Scientist: The target is the RNA-binding protein KhpA from Lentisphaerota.

Target sequence: MPEDVKDLECFVDYVVRALVDYPDQVKVIYETRGQDESLIKIDCNKEDVGKIVGKKGKTIMAIRSLVSGAAGRMQKKVSVEVND

Starting antibody Fv, numbered sequentially along each chain: VH: QVQLVQSGAEVKKPGASVKVSCKASGYNFDRYGISWVRQAPGQGIEWMGWIRIKDGKTNYAQKVQGRVTMTTDRSTSTAYMDLRSLRSDDTAVYYCARQPIYDDRYYDPSDIMAVWGQGTTVTVSS VL: DVVMTQSPLSLPVTLGQPASISCRSSQSLLDKDGDIDLNWFQQRPGQSPRRLIYKVSYLDSGVPDRFSGSGSGTDFTLKISRVEAEDVGFYYCMQDLDGRITFGGGTKVEIK

Predicted structure:
């Protein structure tokens, strides 16, 4: 895992654990998708998916916006997905 | 890997019915919905409706209301679209696509029609 | 239902040049929460549609960054910064304001 993406993974992990009822079940998984593209996957308790997504996706879109902004300064594309 | 696989091509006469299947794999079928669209030869994409798998709630496009029934078989993770009283202008490629109808208030917009089936050609001719 | 109007209907482009596709809705797509669910799809010859962009400007995973989306209210744009041969096909906008989905009429992109 590239060192610069490690901070983004940690950020997502921190925020998600703060949003859910079962933080001990949160697992954040990083995948490389080719040059300068990565995917951060979030696994969690099924009852917590809605807390991460938020109403009409507002919470997950806020997370995506921050990750995308930070990744863009590193000239990378980083996507965030919630596994269910 | 998330995948939608549709049934094979159909040739029908006017007045008949067709039932297209869409088998899902690689995800929790019950947590989503399925949209159906069609595309007549040389034409754009027309939405036909969706079905929410969890409870079977449907929403049909006005143009096909009364002629379409969308159903599911949760034990086989398969959605069906049944179109009745076929006319020649129903000739089209029919697609299923995954809808994120998890909850009216808590859906991820990145899931809206992100996964598509390969299409099913339905030809209606005299 | 919301009518989605695309222009142009046909867009012949030279390889390596930019392309721009417009999509206009018959009413504002801004929902009561301040969100816009406007999507862009690509359909290559003989293939199923593929989503490129969701929520106006977010690129799907695996979509090249030469694609970008912008717009607000009723006016939306898909741009390709440098057209490649693989970009030939049809492009559709799609809205999902109230669960009743409508697509634009499509724009054919071809190499001249």
């Amino acid at each position: 895992m590239p060192e610069d993406v490690k901070d983004l993974e940690c950020f997502v992990d921190y925020v998600v654990r703060a949003l859910v009822d079962y933080p001990d079940q949160v697992k954040v998984i990083y995948e490389t998708r080719g040059q300068d593209e990565s995917l951060i996957k979030i696994d969690c308790n099924k009852e917590d998916v809605g807390k991460i997504v938020g109403k009409k996706g507002k919470t997950i879109m806020a997370i995506r916006s921050l990750v995308s902004g930070a990744a863009g300064r590193m000239q990378k594309k980083v996507s965030v997905e919630v596994n269910d | 890997q998330v995948q939608l696989v549709q049934s094979g091509a159909e040739v029908k006469k006017p007045g008949a019915s067709v039932k297209v299947s869409c088998k899902a794999s690689g995800y929790n079928f019950d947590r989503y919905g399925i949209s159906w669209v069609r595309q007549a030869p040389g034409q754009g994409i027309e939405w036909m409706g969706w079905i929410r798998i969890k409870d079977g709630k449907t929403n049909y496009a006005q143009k096909v209301q009364g002629r379409v029934t969308m159903t599911t078989d949760r034990s086989t993770s398969t959605a069906y679209m049944d179109l009745r009283s076929l006319r020649s202008d129903d000739t089209a490629v029919y697609y299923c696509a995954r809808q994120p109808i998890y909850d009216d208030r808590y859906y991820d917009p990145s899931d809206i029609m992100a996964v598509w089936g390969q299409g099913t050609t339905v030809t209606v001719s005299s | 239902d919301v009518v989605m109007t695309q222009s142009p209907l046909s867009l012949p482009v030279t390889l390596g040049q930019p392309a721009s596709i417009s999509c206009r809705s018959s009413q504002s797509l801004l929902d009561k929460d301040g969100d816009i669910d406007l999507n862009w799809f690509q359909q290559r010859p003989g293939q199923s549609p593929r989503r490129l962009i969701y929520k106006v400007s977010y690129l799907d995973s695996g979509v090249p960054d030469r694609f970008s989306g912008s717009g607000s209210g009723t006016d939306f744009t898909l741009k390709i910064s440098r057209v490649e041969a693989e970009d030939v096909g049809f492009y559709y906008c799609m809205q999902d304001l109230d669960g009743r989905i409508t697509f634009g009429g499509g724009t054919k992109v071809e190499i001249k």

All structures here are modeled, so every effect on binding is a prediction rather than a measurement.

Heavy-chain Y106, in CDR-H3, rests against the target's G50, G54 and K55. What does Y106Q do?

Colleague: The candidate ranks about level with the start, which we keep. Glutamine only grazes the target's G50, V53, G54 and K56, so the ring's closer fit seems to contribute little.

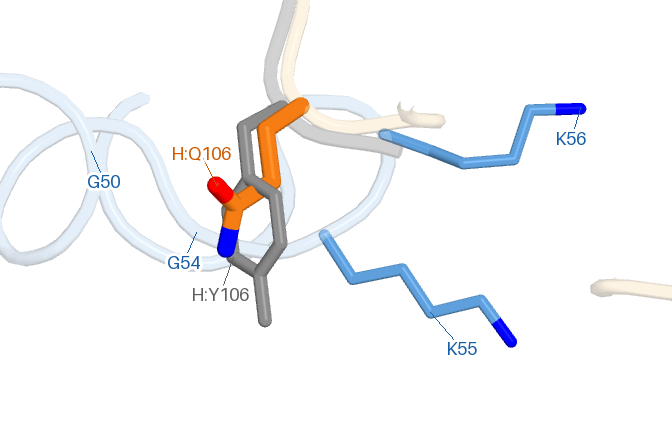
Heavy-chain Y106Q near the target's G50, G54, K55 and K56, with the old side chain gray, the new one orange and target residues blue. The close-ups each come from a single predicted structure, whose polar contacts are dashed; some don't hold up in repeat predictions, and the text doesn't count them.

Scientist: Heavy-chain D108, in the same loop, forms a salt bridge with the target's R64. How about D108Y?

Colleague: It ranks far lower, so aspartate stays. The model cannot place this antibody reliably, leaving no new contacts to interpret. Losing the charge pair and adding a bulky ring could each be responsible.

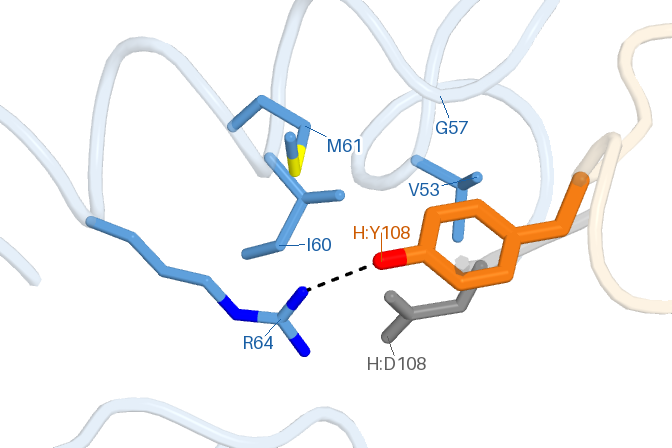
Heavy-chain D108Y with the target's V53, G57, I60, M61 and R64.

Scientist: Heavy-chain S110, also in CDR-H3, hydrogen-bonds to that same R64. What happens with S110K?

Colleague: Predicted binding is essentially unchanged, and we keep serine. Lysine lies along the target's R64 and forms a salt bridge with its E81, while heavy-chain R105 gains contact with the target's K55. Those gains may simply offset the lost hydrogen bond.

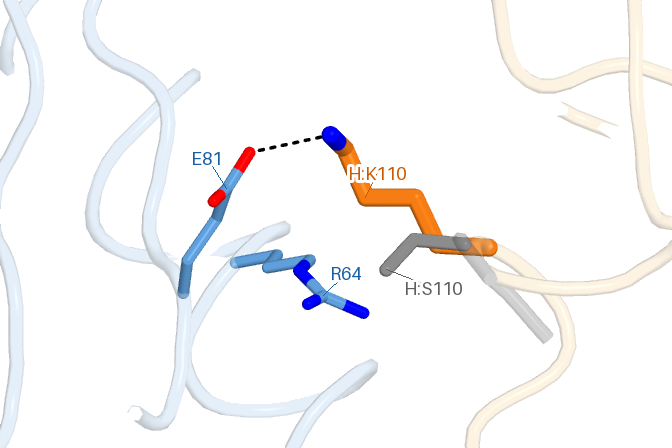
Heavy-chain S110K beside the target's R64 and E81.

Scientist: Light-chain D33, in CDR-L1, touches the target's K56 and has a backbone hydrogen bond with its K58. And D33E?

Colleague: The calculation has no real preference, so the swap is not adopted. Glutamate preserves both the charge and the contacts, suggesting room for a slightly longer acid.

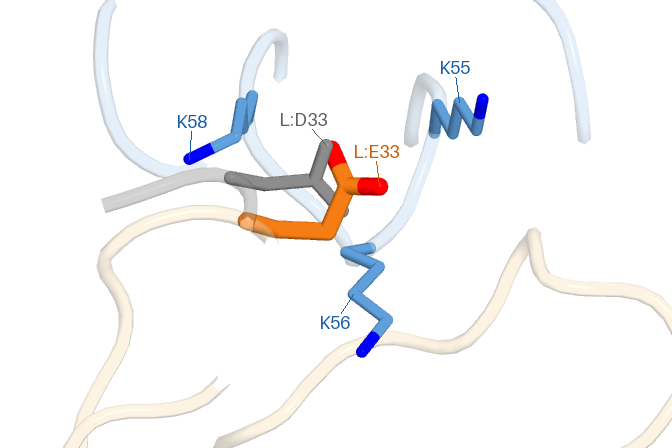
Light-chain D33E with the target's K55, K56 and K58.

Scientist: Heavy-chain P109, in CDR-H3, sits against the target's M61. What comes of P109Y?

Colleague: It is strongly disfavored by the calculation and dropped. No dependable arrangement of the complex emerges. Proline restricts the backbone, so it may hold the loop in shape, or tyrosine may just be too large here.

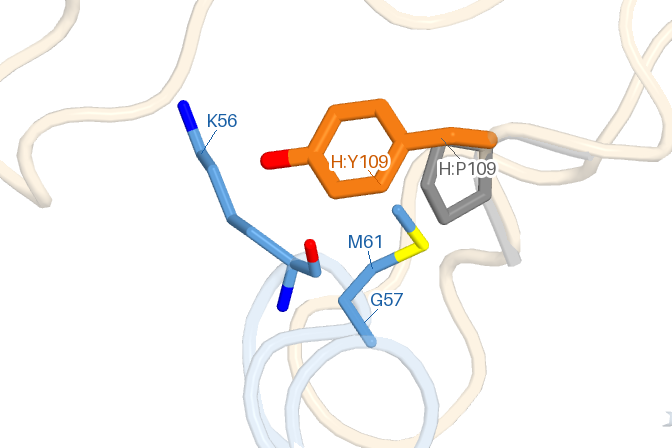
Heavy-chain P109Y, overlaid on the earlier design's pose, with the target's K56, G57 and M61.

Scientist: Light-chain K55, in CDR-L2, also leans on the target's M61. How does K55R fare?

Colleague: It is predicted to boost binding and becomes the best design so far. Arginine keeps the M61 contact and adds a hydrogen bond to the backbone of the target's K56. The charge is unchanged, so the benefit probably comes from the reach and hydrogen-bond donors of its guanidinium group.

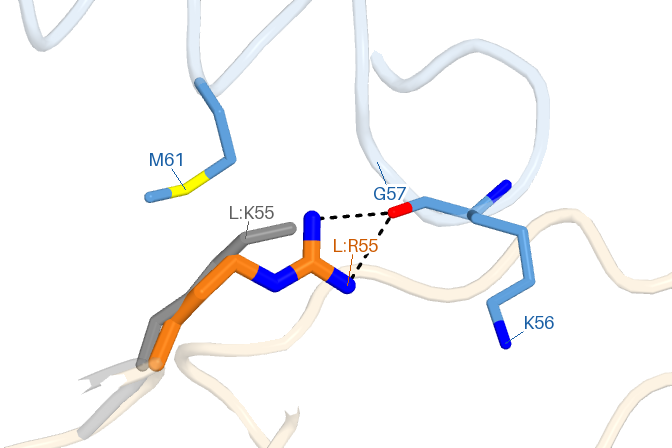
Light-chain K55R near the target's K56, G57 and M61.

Scientist: With that arginine in place, what about S110W, replacing the heavy-chain serine that hydrogen-bonds to the target's R64?

Colleague: This candidate is expected to be a weaker binder than the best design so far, so serine remains. Tryptophan lies against the target's R64 and S79, but the hydrogen bond is gone. Lysine offered a salt bridge in exchange, whereas extra surface alone apparently does not compensate.

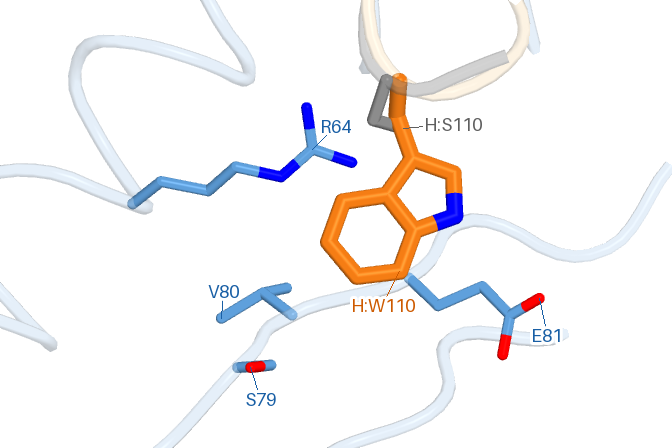
Heavy-chain S110W with the target's R64, S79, V80 and E81.

Scientist: Light-chain Y54 is a framework residue touching the target's M61. What does Y54F change?

Colleague: It ranks higher, and we carry it forward alongside light-chain R55. Phenylalanine still meets M61 and, in this model, also touches the target's R64. The tyrosine hydroxyl had no hydrogen bond to the target, so removing it may spare the cost of burying a polar group beside methionine.

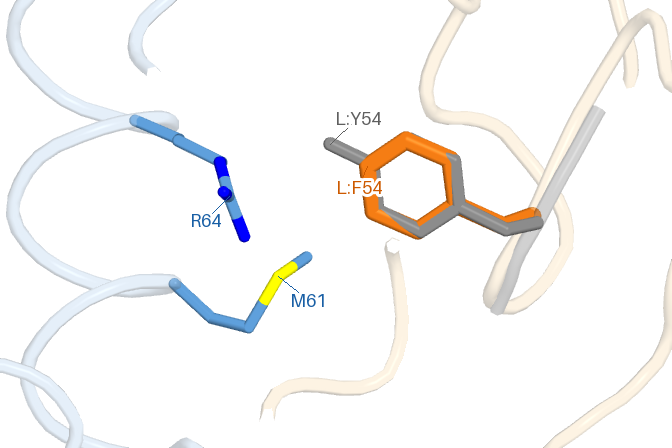
Light-chain Y54F beside the target's M61 and R64.

Scientist: Light-chain Y58, in CDR-L2, contacts the target's M61 and S65 and hydrogen-bonds to that serine. What about Y58E?

Colleague: The swap is predicted to diminish binding sharply, and tyrosine stays. Glutamate still reaches M61 but loses S65 altogether. A charged carboxylate is probably a poor substitute for a broad ring against the nonpolar methionine on this helix.

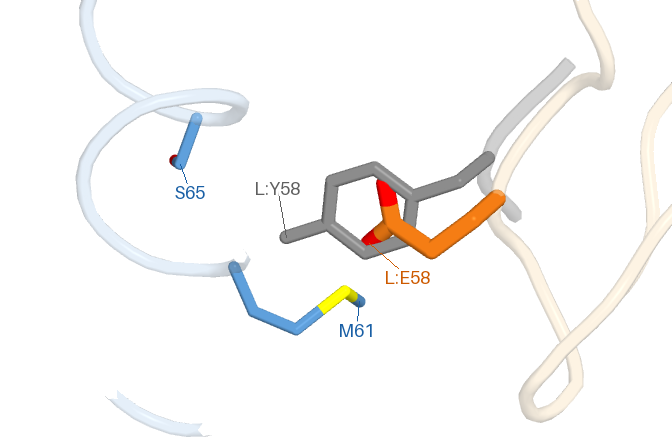
Light-chain Y58E with the target's M61 and S65.

Scientist: Heavy-chain Y107, in CDR-H3, lies against the target's K56 and makes a backbone-to-backbone hydrogen bond with its G57. What follows from Y107G?

Colleague: It ranks lower and is set aside. The G57 bond survives, but the K56 contact disappears. Heavy-chain R105 also loses its backbone bond to K56. Light-chain D33 shifts its contact from the target's K56 to K58, and light-chain Y58 gains contact with R64 while losing its S65 hydrogen bond. Removing the ring and freeing the backbone may unsettle the surrounding interface.

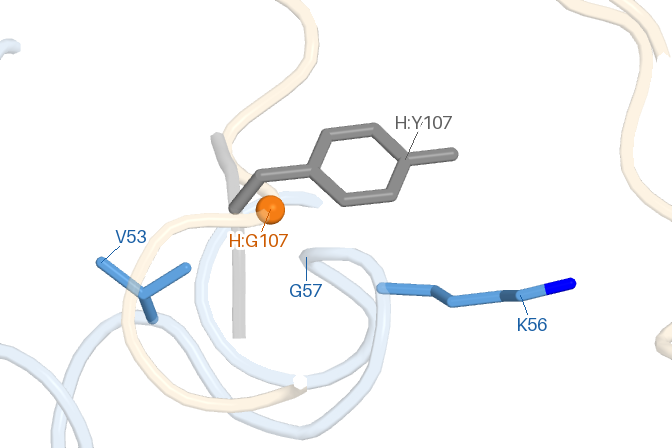
Heavy-chain Y107G near the target's V53, K56 and G57.

Scientist: In the best design so far, heavy-chain D108 touches the target's V53 as well as pairing with R64. What does D108R do?

Colleague: We expect a much weaker binder, so it is discarded. The model gives no trustworthy placement. Putting a long, positive side chain opposite the target's arginine plausibly turns attraction into repulsion, though tyrosine's result suggests that repulsion need not be the whole explanation.

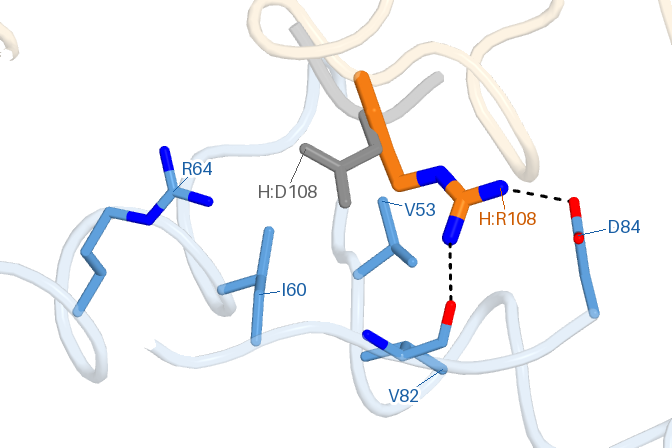
Heavy-chain D108R with the target's V53, I60, R64, V82 and D84.

Scientist: Heavy-chain Y106 still rests on the target's G50, G54 and K55. How does Y106N compare?

Colleague: It ranks about the same, and we retain tyrosine. Asparagine trades those contacts for a hydrogen bond to the backbone of the target's K55, while light-chain S61 loses one to the target's R33. With both amides tolerated, this position does not appear to need a ring.

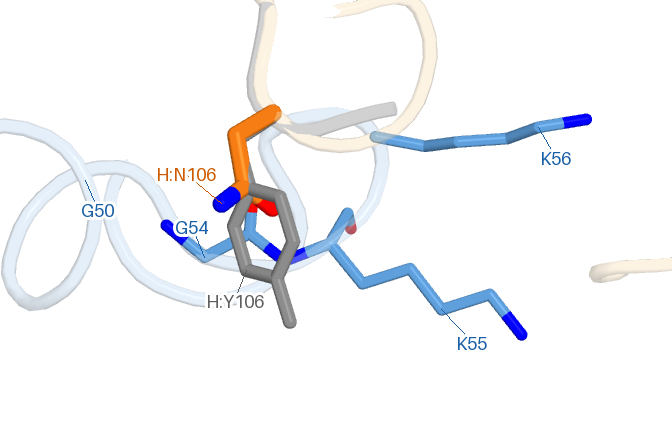
Heavy-chain Y106N near the target's G50, G54, K55 and K56.

Scientist: Light-chain D35, in CDR-L1, forms a salt bridge with the target's K58. What happens with D35K?

Colleague: The calculation disfavors it, so it is not kept. The new lysine hardly reaches K58, light-chain D33 loses its backbone bond with that residue, and light-chain Y58 loses its hydrogen bond to the target's S65. A positive charge probably sits poorly beside this lysine-rich stretch of the target.

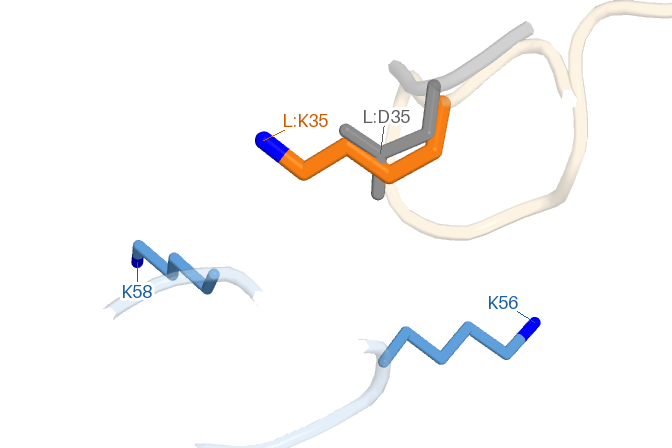
Light-chain D35K beside the target's K56 and K58.

Scientist: And D35T, replacing that same light-chain salt-bridge partner of the target's K58?

Colleague: That candidate is expected to be a stronger binder and becomes the best design so far. Threonine nestles against K58 without a salt bridge, and light-chain Y58 again loses its S65 hydrogen bond, so neither interaction looks essential. A small neutral group may suit the lysine's hydrocarbon stem and cost less to pull out of water, but the contacts alone do not explain the gain.

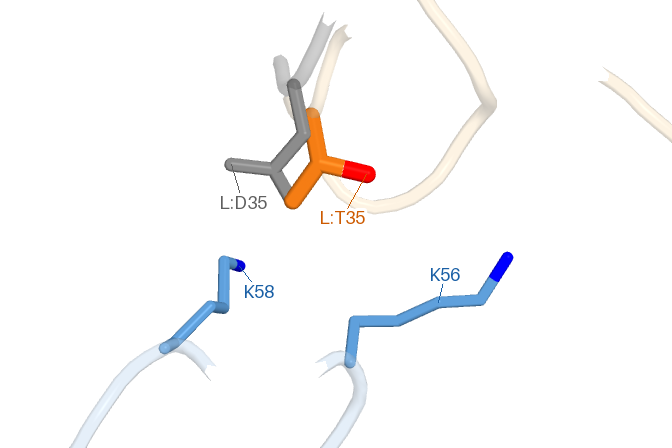
Light-chain D35T beside the target's K56 and K58.

Scientist: Heavy-chain D108 still touches the target's V53 and pairs with R64. How does D108Y fare with the updated light chain?

Colleague: Once more it ranks far lower, with no reliable model of the complex, and aspartate stays. The light-chain swaps do not appear to relieve the need for a small, negative residue here.

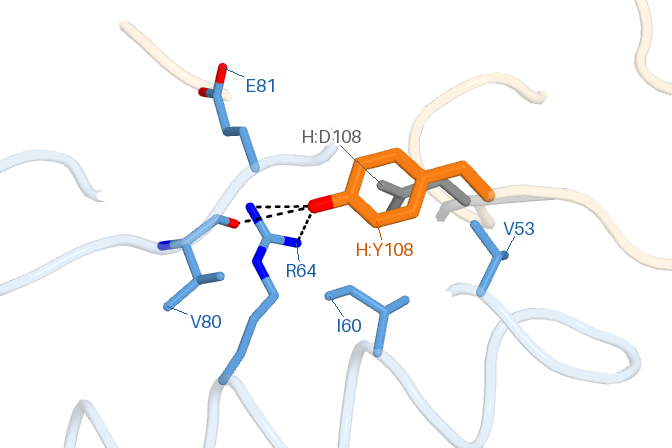
Heavy-chain D108Y with the target's V53, I60, R64, V80 and E81.

Scientist: Which design is best overall?

Colleague: The one combining light-chain Y54F, K55R and D35T with the original heavy chain. It ranks far higher than the start, and its predicted interface is modeled with confidence.

Final sequence: VH: QVQLVQSGAEVKKPGASVKVSCKASGYNFDRYGISWVRQAPGQGIEWMGWIRIKDGKTNYAQKVQGRVTMTTDRSTSTAYMDLRSLRSDDTAVYYCARQPIYDDRYYDPSDIMAVWGQGTTVTVSS VL: DVVMTQSPLSLPVTLGQPASISCRSSQSLLDKDGTIDLNWFQQRPGQSPRRLIFRVSYLDSGVPDRFSGSGSGTDFTLKISRVEAEDVGFYYCMQDLDGRITFGGGTKVEIK

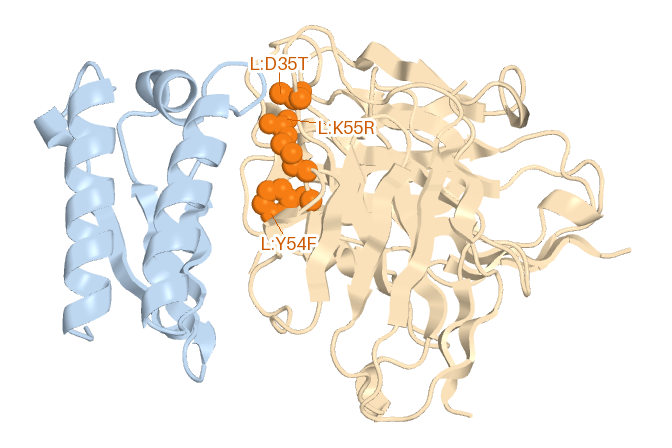
The whole final complex, with the target pale blue, the binder pale orange and side chains that differ from the start as orange spheres.

Scientist: So what does this target want from a binder?

Colleague: The predictions favor a CDR-H3 that keeps its core. Heavy-chain D108 supplies a short acid for the target's R64, P109 a compact ring against M61, and Y107 an aromatic surface against K56. Heavy-chain position 106 tolerates amides, while 110 prefers a polar partner, such as serine or lysine, to tryptophan.

Around the target's M61, they favor light-chain aromatics, F54 and Y58, together with R55, which also reaches the backbone of the target's K56. Facing the target's lysines, light-chain position 33 accepts either acid, while 35 does best with small, neutral threonine. Light-chain D31 and heavy-chain R31 retain salt bridges to the target's K56 and D84, respectively, though their importance is untested.

The predictions argue against tyrosine at heavy-chain 108 or 109, glycine at heavy-chain 107, glutamate at light-chain 58, and positive charge at heavy-chain 108 or light-chain 35, where it would face the target's own basic side chains.